Substitutions in a minibinder against a Clostridia phosphoesterase

The target is a phosphoesterase from Clostridia, or possibly one domain of it.

Target sequence: MKIGVLSDTHGMRNIAEKALKHMKDIDIIIHAGDLVSDARYLETLKYKVFCVAGNCDPFAIEPTEKILELQGKRIFLTHGHTYRVKYGYKELLTRARQISADIVIFGHTHLPENAYIDNILFFNPGSTALPKKGGPGTYGILEIIDGTIKAYVNTI

Starting binder: SDQEEVLRVFKKEFLKTKSLNKALLKVMEVLAKIKKKRGIPDQHEHEYEVAKSGKNFSKEFLKSILLDVVSDVFLDIRDLAREMLKIIN

Predicted structure:
Amino acid sequence: MKIGVLSDTHGMRNIAEKALKHMKDIDIIIHAGDLVSDARYLETLKYKVFCVAGNCDPFAIEPTEKILELQGKRIFLTHGHTYRVKYGYKELLTRARQISADIVIFGHTHLPENAYIDNILFFNPGSTALPKKGGPGTYGILEIIDGTIKAYVNTI
Amino acid sequence: SDQEEVLRVFKKEFLKTKSLNKALLKVMEVLAKIKKKRGIPDQHEHEYEVAKSGKNFSKEFLKSILLDVVSDVFLDIRDLAREMLKIIN
Repeated sequence: MKIGVLSDTHGMRNIAEKALKHMKDIDIIIHAGDLVSDARYLETLKYKVFCVAGNCDPFAIEPTEKILELQGKRIFLTHGHTYRVKYGYKELLTRARQISADIVIFGHTHLPENAYIDNILFFNPGSTALPKKGGPGTYGILEIIDGTIKAYVNTI
Repeated sequence: SDQEEVLRVFKKEFLKTKSLNKALLKVMEVLAKIKKKRGIPDQHEHEYEVAKSGKNFSKEFLKSILLDVVSDVFLDIRDLAREMLKIIN
């Protein structure tokens, strides 16, 4: 299974579509918030999308987090603002361990992350619209094949 | 309250200038003072450049940046966001 991962698109839908052109043969999209309306827009393009509300989605009816079961892996999806990810991963790690997550997908920092902490993959695709360090936006690819997880972040 | 001050500053600048960029900049200046008082790091250098640039960013993008910076300081922004968005409209 090949998953396209986006976050922090902030209404820049043309750039999000450009990212999707770089993604070949994806099965689903995961959108980690800011903005839910961007994820809903991607659904209108016939993609299957899982999304959560970010801090810029104060009126969204979508939840701020989801647990997904995909290809035998448990994915914890959150924007991360409710776990204070700009100040460290302690709270997010505590929650991920409590639910026995294999993968945590988050956003909010506008910085890519791709690291294992306590055998849990912490994966942030960075910002499509406004990368923290400037330069081009980013997106993520997550592959789960025969119990193996491959994750990488690309520039748009 | 701190939220009431942010709303007052946003409203004053936006009604005066009709510029989301200028209003965003004034809000960020107030938030920086609040962050300093609360011991919160101000890590919005890129958002300052967006606010100062005067570039013709979309209204939707600028609204999202406004909500992003206030949510860095305030836990529940629903009332503040509602009032600011009413003023923009």

Every structure and every effect on binding described here is computed, not measured.

1. The first mutant combines Q43F, L67F and D68E, and its predicted binding is about level with that of the starting design. The longer E68 reaches a salt bridge with target K86 and keeps the hydrogen bond to N55, but now lies near two target acids, D8 as well as D34. F67 covers target C56 and P58, as leucine did. In the binder's loop, F43 finds no lasting contact and gives up the backbone hydrogen bond to target K132. Gains and losses may cancel, and the starting design remains the incumbent.

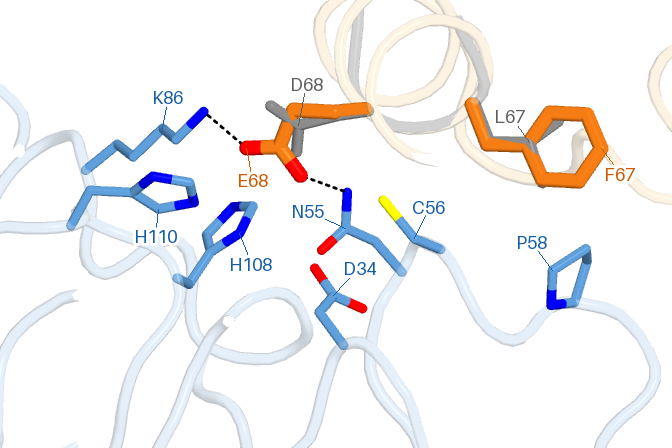
D68E and L67F near target D34, N55, C56, P58 and K86, with old side chains gray, new ones orange and target residues blue. Throughout, dashed lines are the polar contacts of just the one model drawn; the text counts only contacts that most of the models share.

2. With Q43N, S64L and D68E, affinity is expected to fall sharply. N43 preserves the backbone bond to target K132, and E68 again pairs with K86, though it leaves C56. L64, in binder helix 4, still lies against target H10 and L35 but has no hydroxyl to hydrogen-bond with H10, and binder F61 also loses touch with that histidine. Replacing this small polar residue is a plausible cause, though it is not tested alone.

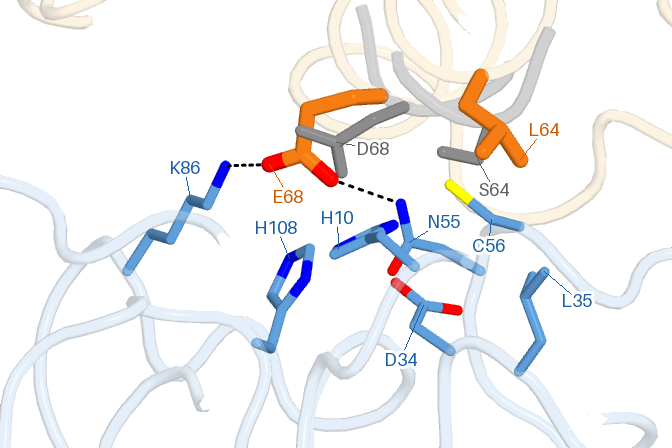
D68E and S64L with target H10, D34, L35, N55 and K86.

3. For Q43F, D68E and R78K, predicted affinity is higher than the incumbent's. This time F43 rests against target K86 and Y87 while keeping the backbone bond to K132. A phenyl ring suits both a tyrosine and the hydrocarbon stem of a lysine. E68 adds its salt bridge to K86, K78 takes over arginine's contacts with target P58 and F59, and binder E60 reaches target G11 and R13. D68E has now accompanied three different outcomes, so the credit belongs to the combination, which becomes the incumbent.

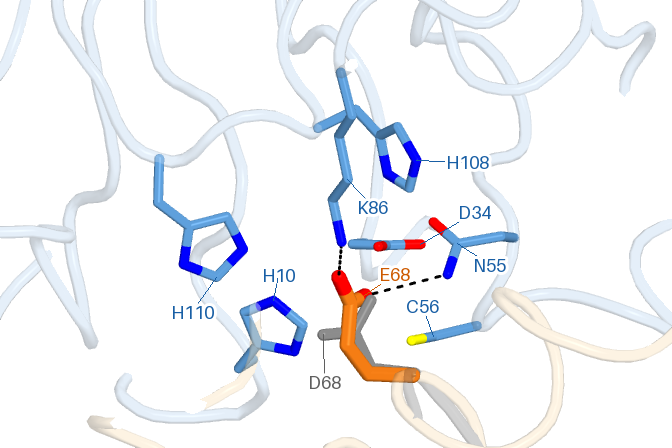
D68E among target H10, D34, N55, C56 and K86.

4. Modelling K35A alone gives a gain in binding over the incumbent. Neither lysine nor alanine at this position in binder helix 2 makes a stable contact with the target. The one new contact is elsewhere, between binder V50 and target L130. Alanine favors helices and might subtly settle the fold, but the contacts do not establish a cause. K35A is carried forward.

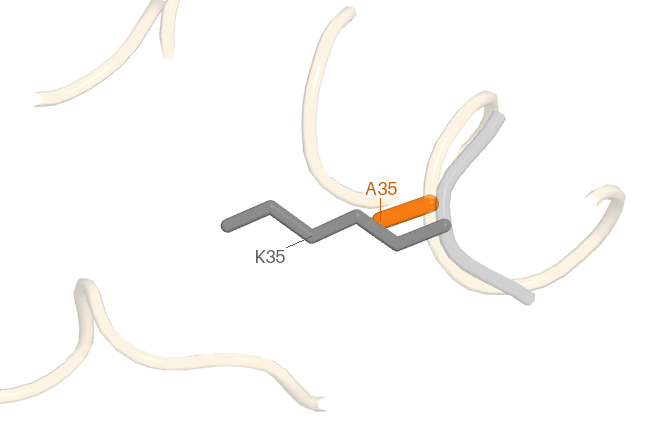
K35A, with no target residue close enough to draw.

5. When E60H, E68N and R82M are introduced, the prediction is much weaker binding. H60 loses the contact with target G11, while M82 stays on F59. N68 still hydrogen-bonds to target N55 and touches H10 and C56. Being neutral, it escapes the like charge of target D34, but it also forfeits the salt bridge with K86. That trade may be a poor one, although position 60 could share the blame.

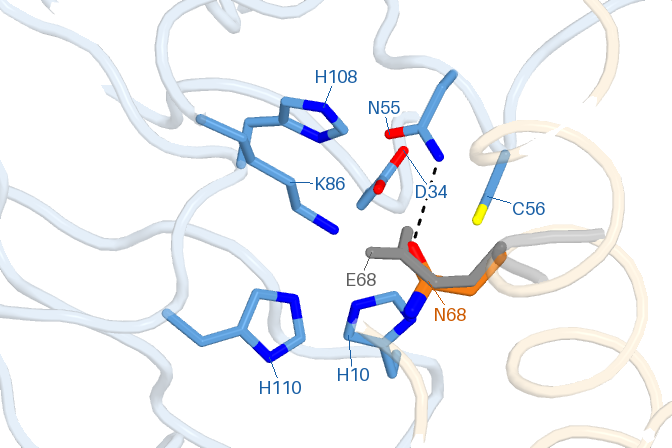
E68N beside target H10, D34, N55, C56 and K86.

6. The M84F mutant has roughly the same computed affinity as the incumbent. Neither side chain at this helix 5 position engages the target steadily, which fits the lack of effect. Elsewhere, binder E68 swaps its hydrogen bond from target N55 to H110, and binder E47 loses a salt bridge with target K132, with little net consequence. M84 is kept.

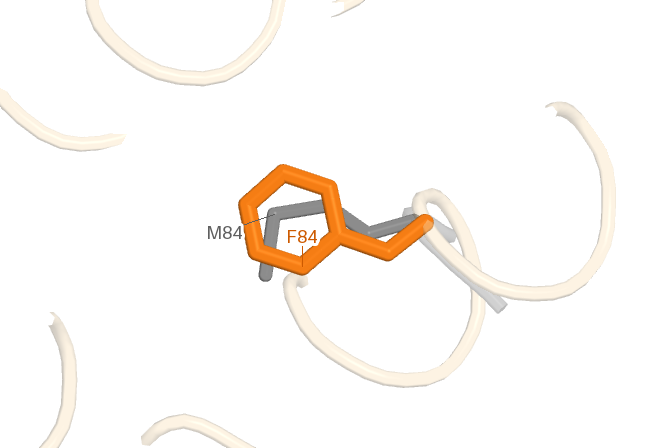
M84F, with no target residue near enough to be shown.

7. Testing I40N, E68W and I77L yields a large predicted loss. W68 spreads across target H10, C56, H110 and L130, but makes neither the hydrogen bond to N55 nor the salt bridge to K86. Added bulk seems a poor replacement for those polar interactions. N40 and L77 lose the isoleucines' faint contacts with target Y87 and N55, respectively. Binder P41 and F43 also come away from Y87, and F43 from K86, so the damage may have several sources.

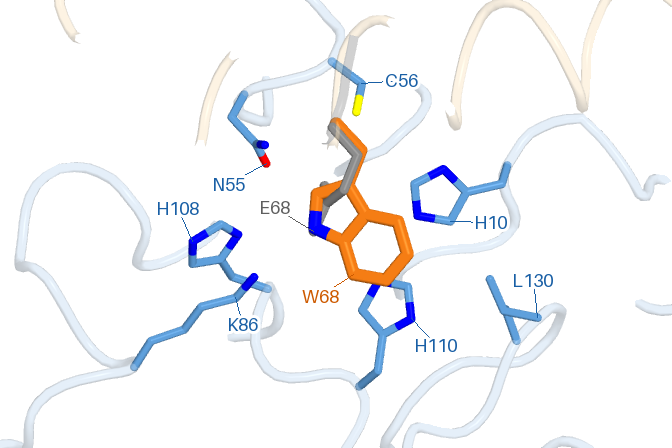
E68W with target H10, N55, C56, K86, H110 and L130.

8. Given I40G, I65M and S71L, modelled affinity drops steeply. M65 makes firmer contact with target L130 than isoleucine did. L71 still touches target N55 but cannot make serine's hydrogen bond to it. G40 loses the light touch on target Y87, and binder F43 again leaves K86 and Y87. Either the missing hydrogen bond or a more flexible loop could be responsible.

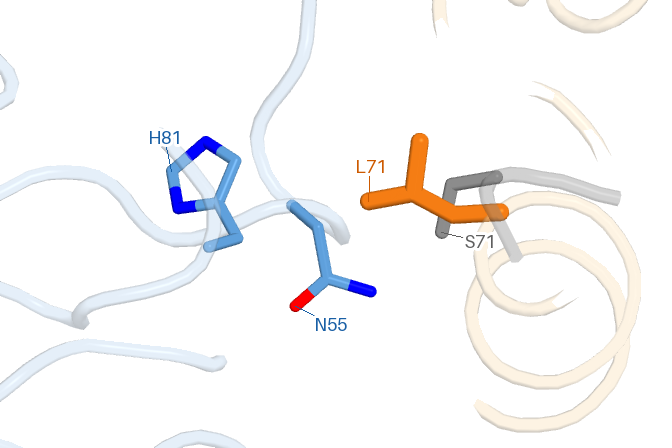
S71L next to target N55 and H81.

9. For I40P, I65M and K78I, computed affinity is far below the incumbent's. M65 again meets target L130, while the shorter I78 holds F59 but not P58. P40 has no steady contact, and binder P41 and F43 both lose their hold on the target's K86–Y87 patch. Three different replacements of I40 have now coincided with F43 leaving that patch. I40 may therefore position the loop despite hardly touching the target, though no mutant isolates it.

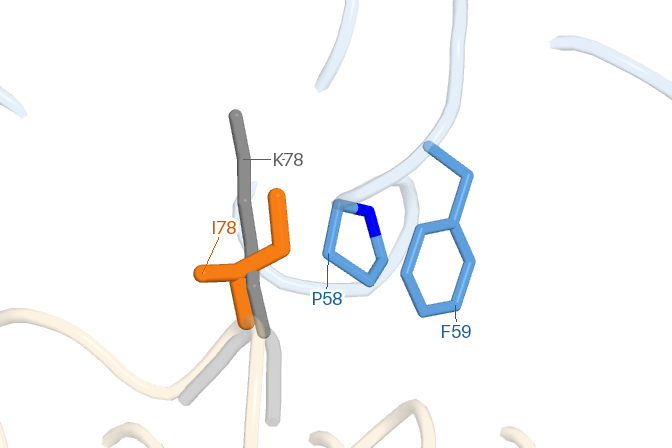
K78I beside target P58 and F59.

10. The mutant carrying H46D, E49K and L67F is predicted to bind better than the incumbent. In binder helix 3, D46 keeps histidine's contacts with target L130 and K132, adds a salt bridge to K132, and hydrogen-bonds to the backbone of K133 instead of P131. An acid is a natural partner for this lysine-bearing loop. Position 49 stays clear of the target, and F67 covers C56 and P58 as leucine did. H46D is the likeliest contributor, but that is an inference. All three pass into the new incumbent.

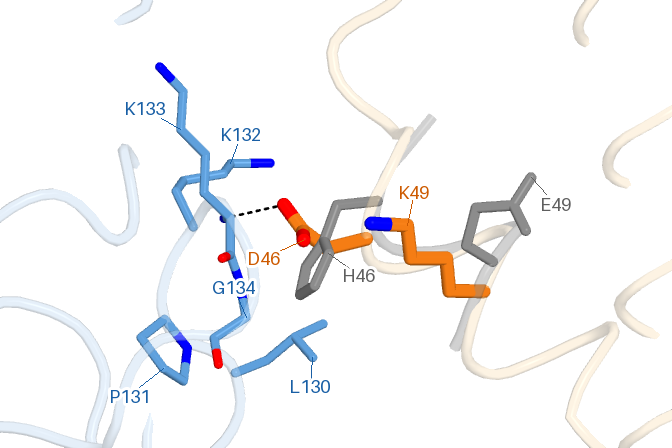
H46D and E49K by target L130, P131, K132, K133 and G134.

11. With F43R alone, affinity is expected to decrease. Arginine only grazes target K132, losing both the backbone bond and the packing against K86 and Y87. A flexible, positive side chain probably sits poorly near two target lysines, where the neutral ring fitted. F43 stays.

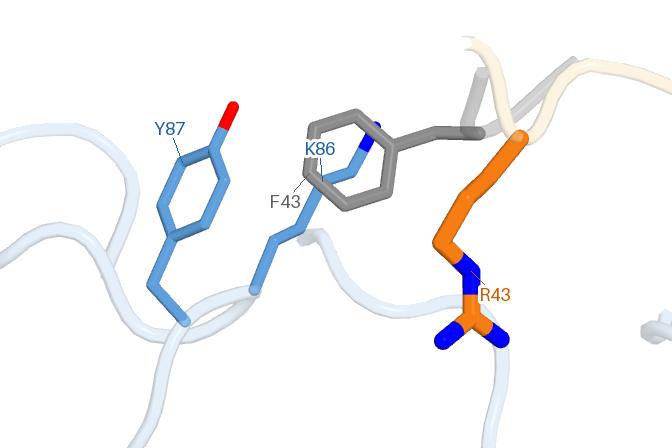
F43R with target K86 and Y87.

12. Combining D46M, E47I and D72Q puts predicted affinity far lower. Three binder acids disappear, and each takes a salt bridge with it: D46 and E47 with target K132, and D72 with target K86. M46 retains only L130, I47 has no stable partner, and Q72 just brushes K86. Binder F43 loses its contacts too. The result suggests that the target's lysines need acidic partners, without showing which matters most.

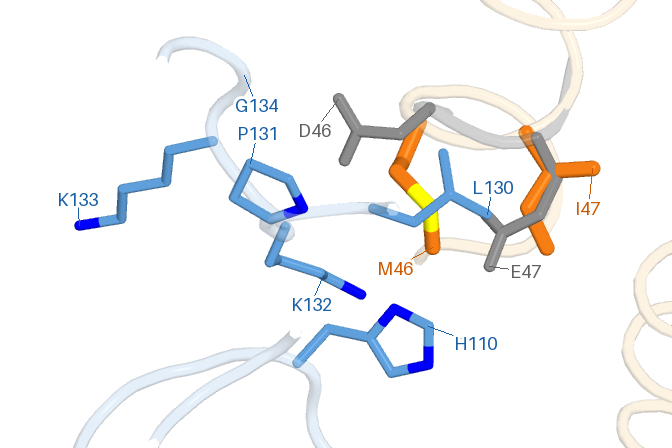
D46M and E47I near target L130, P131, K132 and K133.

13. For E47I, E68S and A81M, the computed result is a loss relative to the incumbent. I47 touches target L130 but cannot pair with K132, and neighboring binder D46 loses its own salt bridge there. S68 is too short to do more than skim target N55 and C56, and the bridge to K86 is gone. M81 extends from target F59 onto P58, but this extra nonpolar contact apparently cannot make up for the lost charge pairs.

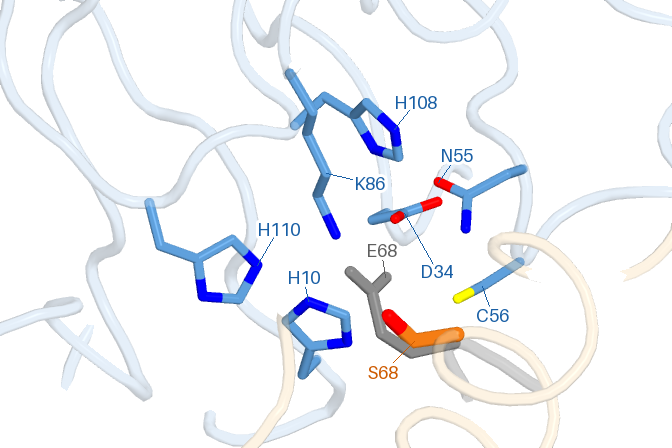
E68S among target D34, N55, C56 and K86.

14. If F43Y is made by itself, modelled affinity goes down. Y43 keeps the contact with target Y87 and the backbone bond to K132, but no longer packs against K86. The only chemical difference is a hydroxyl, which may shift the ring or be costly to bury. Phenylalanine is retained.

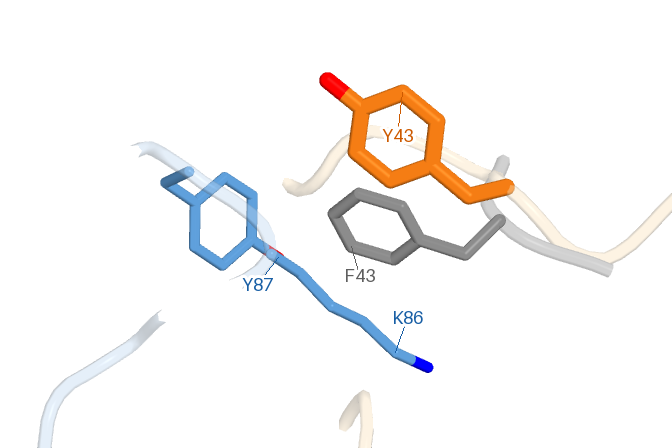
F43Y beside target K86 and Y87.

15. The mutant with D46K, I65F and E68Q has much lower predicted affinity than the incumbent. No reliable bound arrangement emerges, so its contacts cannot be read. On chemical grounds, K46 would put a positive charge where aspartate paired with target K132, and Q68 could not form the salt bridge with K86. F65 adds bulk where isoleucine lightly touched target H10 and L130. These explanations remain conjecture.

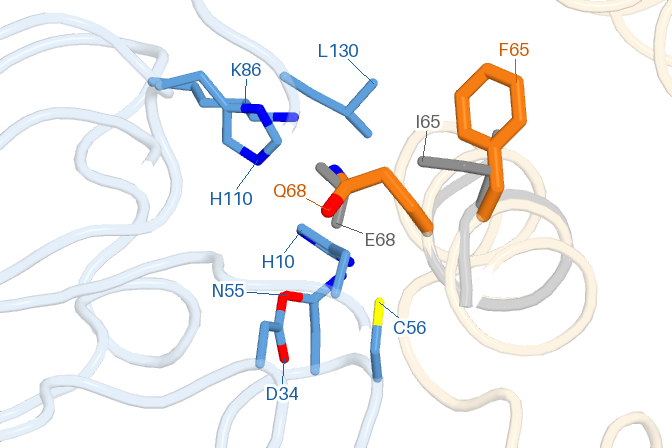
E68Q and I65F with target H10, N55, K86, H110 and L130.

The best design overall is mutant 10, which carries K35A, Q43F, H46D, E49K, L67F, D68E and R78K. It is predicted to bind far better than the starting design, and its interface is modelled with confidence.

Final binder: SDQEEVLRVFKKEFLKTKSLNKALLKVMEVLAKIAKKRGIPDFHEDEYKVAKSGKNFSKEFLKSILFEVVSDVFLDIKDLAREMLKIIN

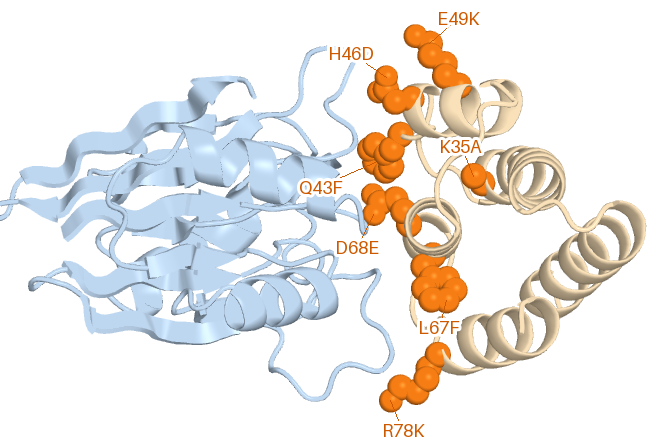
The final complex, with the target pale blue, the binder pale orange and side chains that differ from the start shown as orange spheres.

The predictions favor a binder that meets this target's lysines with acids: D46 and E47 for target K132, and E68 and D72 for target K86. Glutamate at 68 also hydrogen-bonds to target N55 and appears worth keeping despite the nearby target acids D8 and D34. At binder position 43, phenylalanine is favored over arginine and tyrosine, packing against target K86 and Y87 with P41 alongside and probably with support from I40. Serines at 64 and 71 supply hydrogen bonds to target H10 and N55.

Nonpolar contacts complete the interface. Binder V50 meets target L130, F61 meets H10 and M12, and F67 covers C56 and P58, while K78, A81, R82 and L85 gather around target F59. Away from the interface, alanine is favored over lysine at binder position 35, for reasons that remain unclear.

The predictions argue against neutralizing or reversing the binder's interface acids, exchanging its two hydrogen-bonding serines for leucine, or replacing I40. These warnings all come from mutants with several substitutions, so they are less certain than the preference for F43.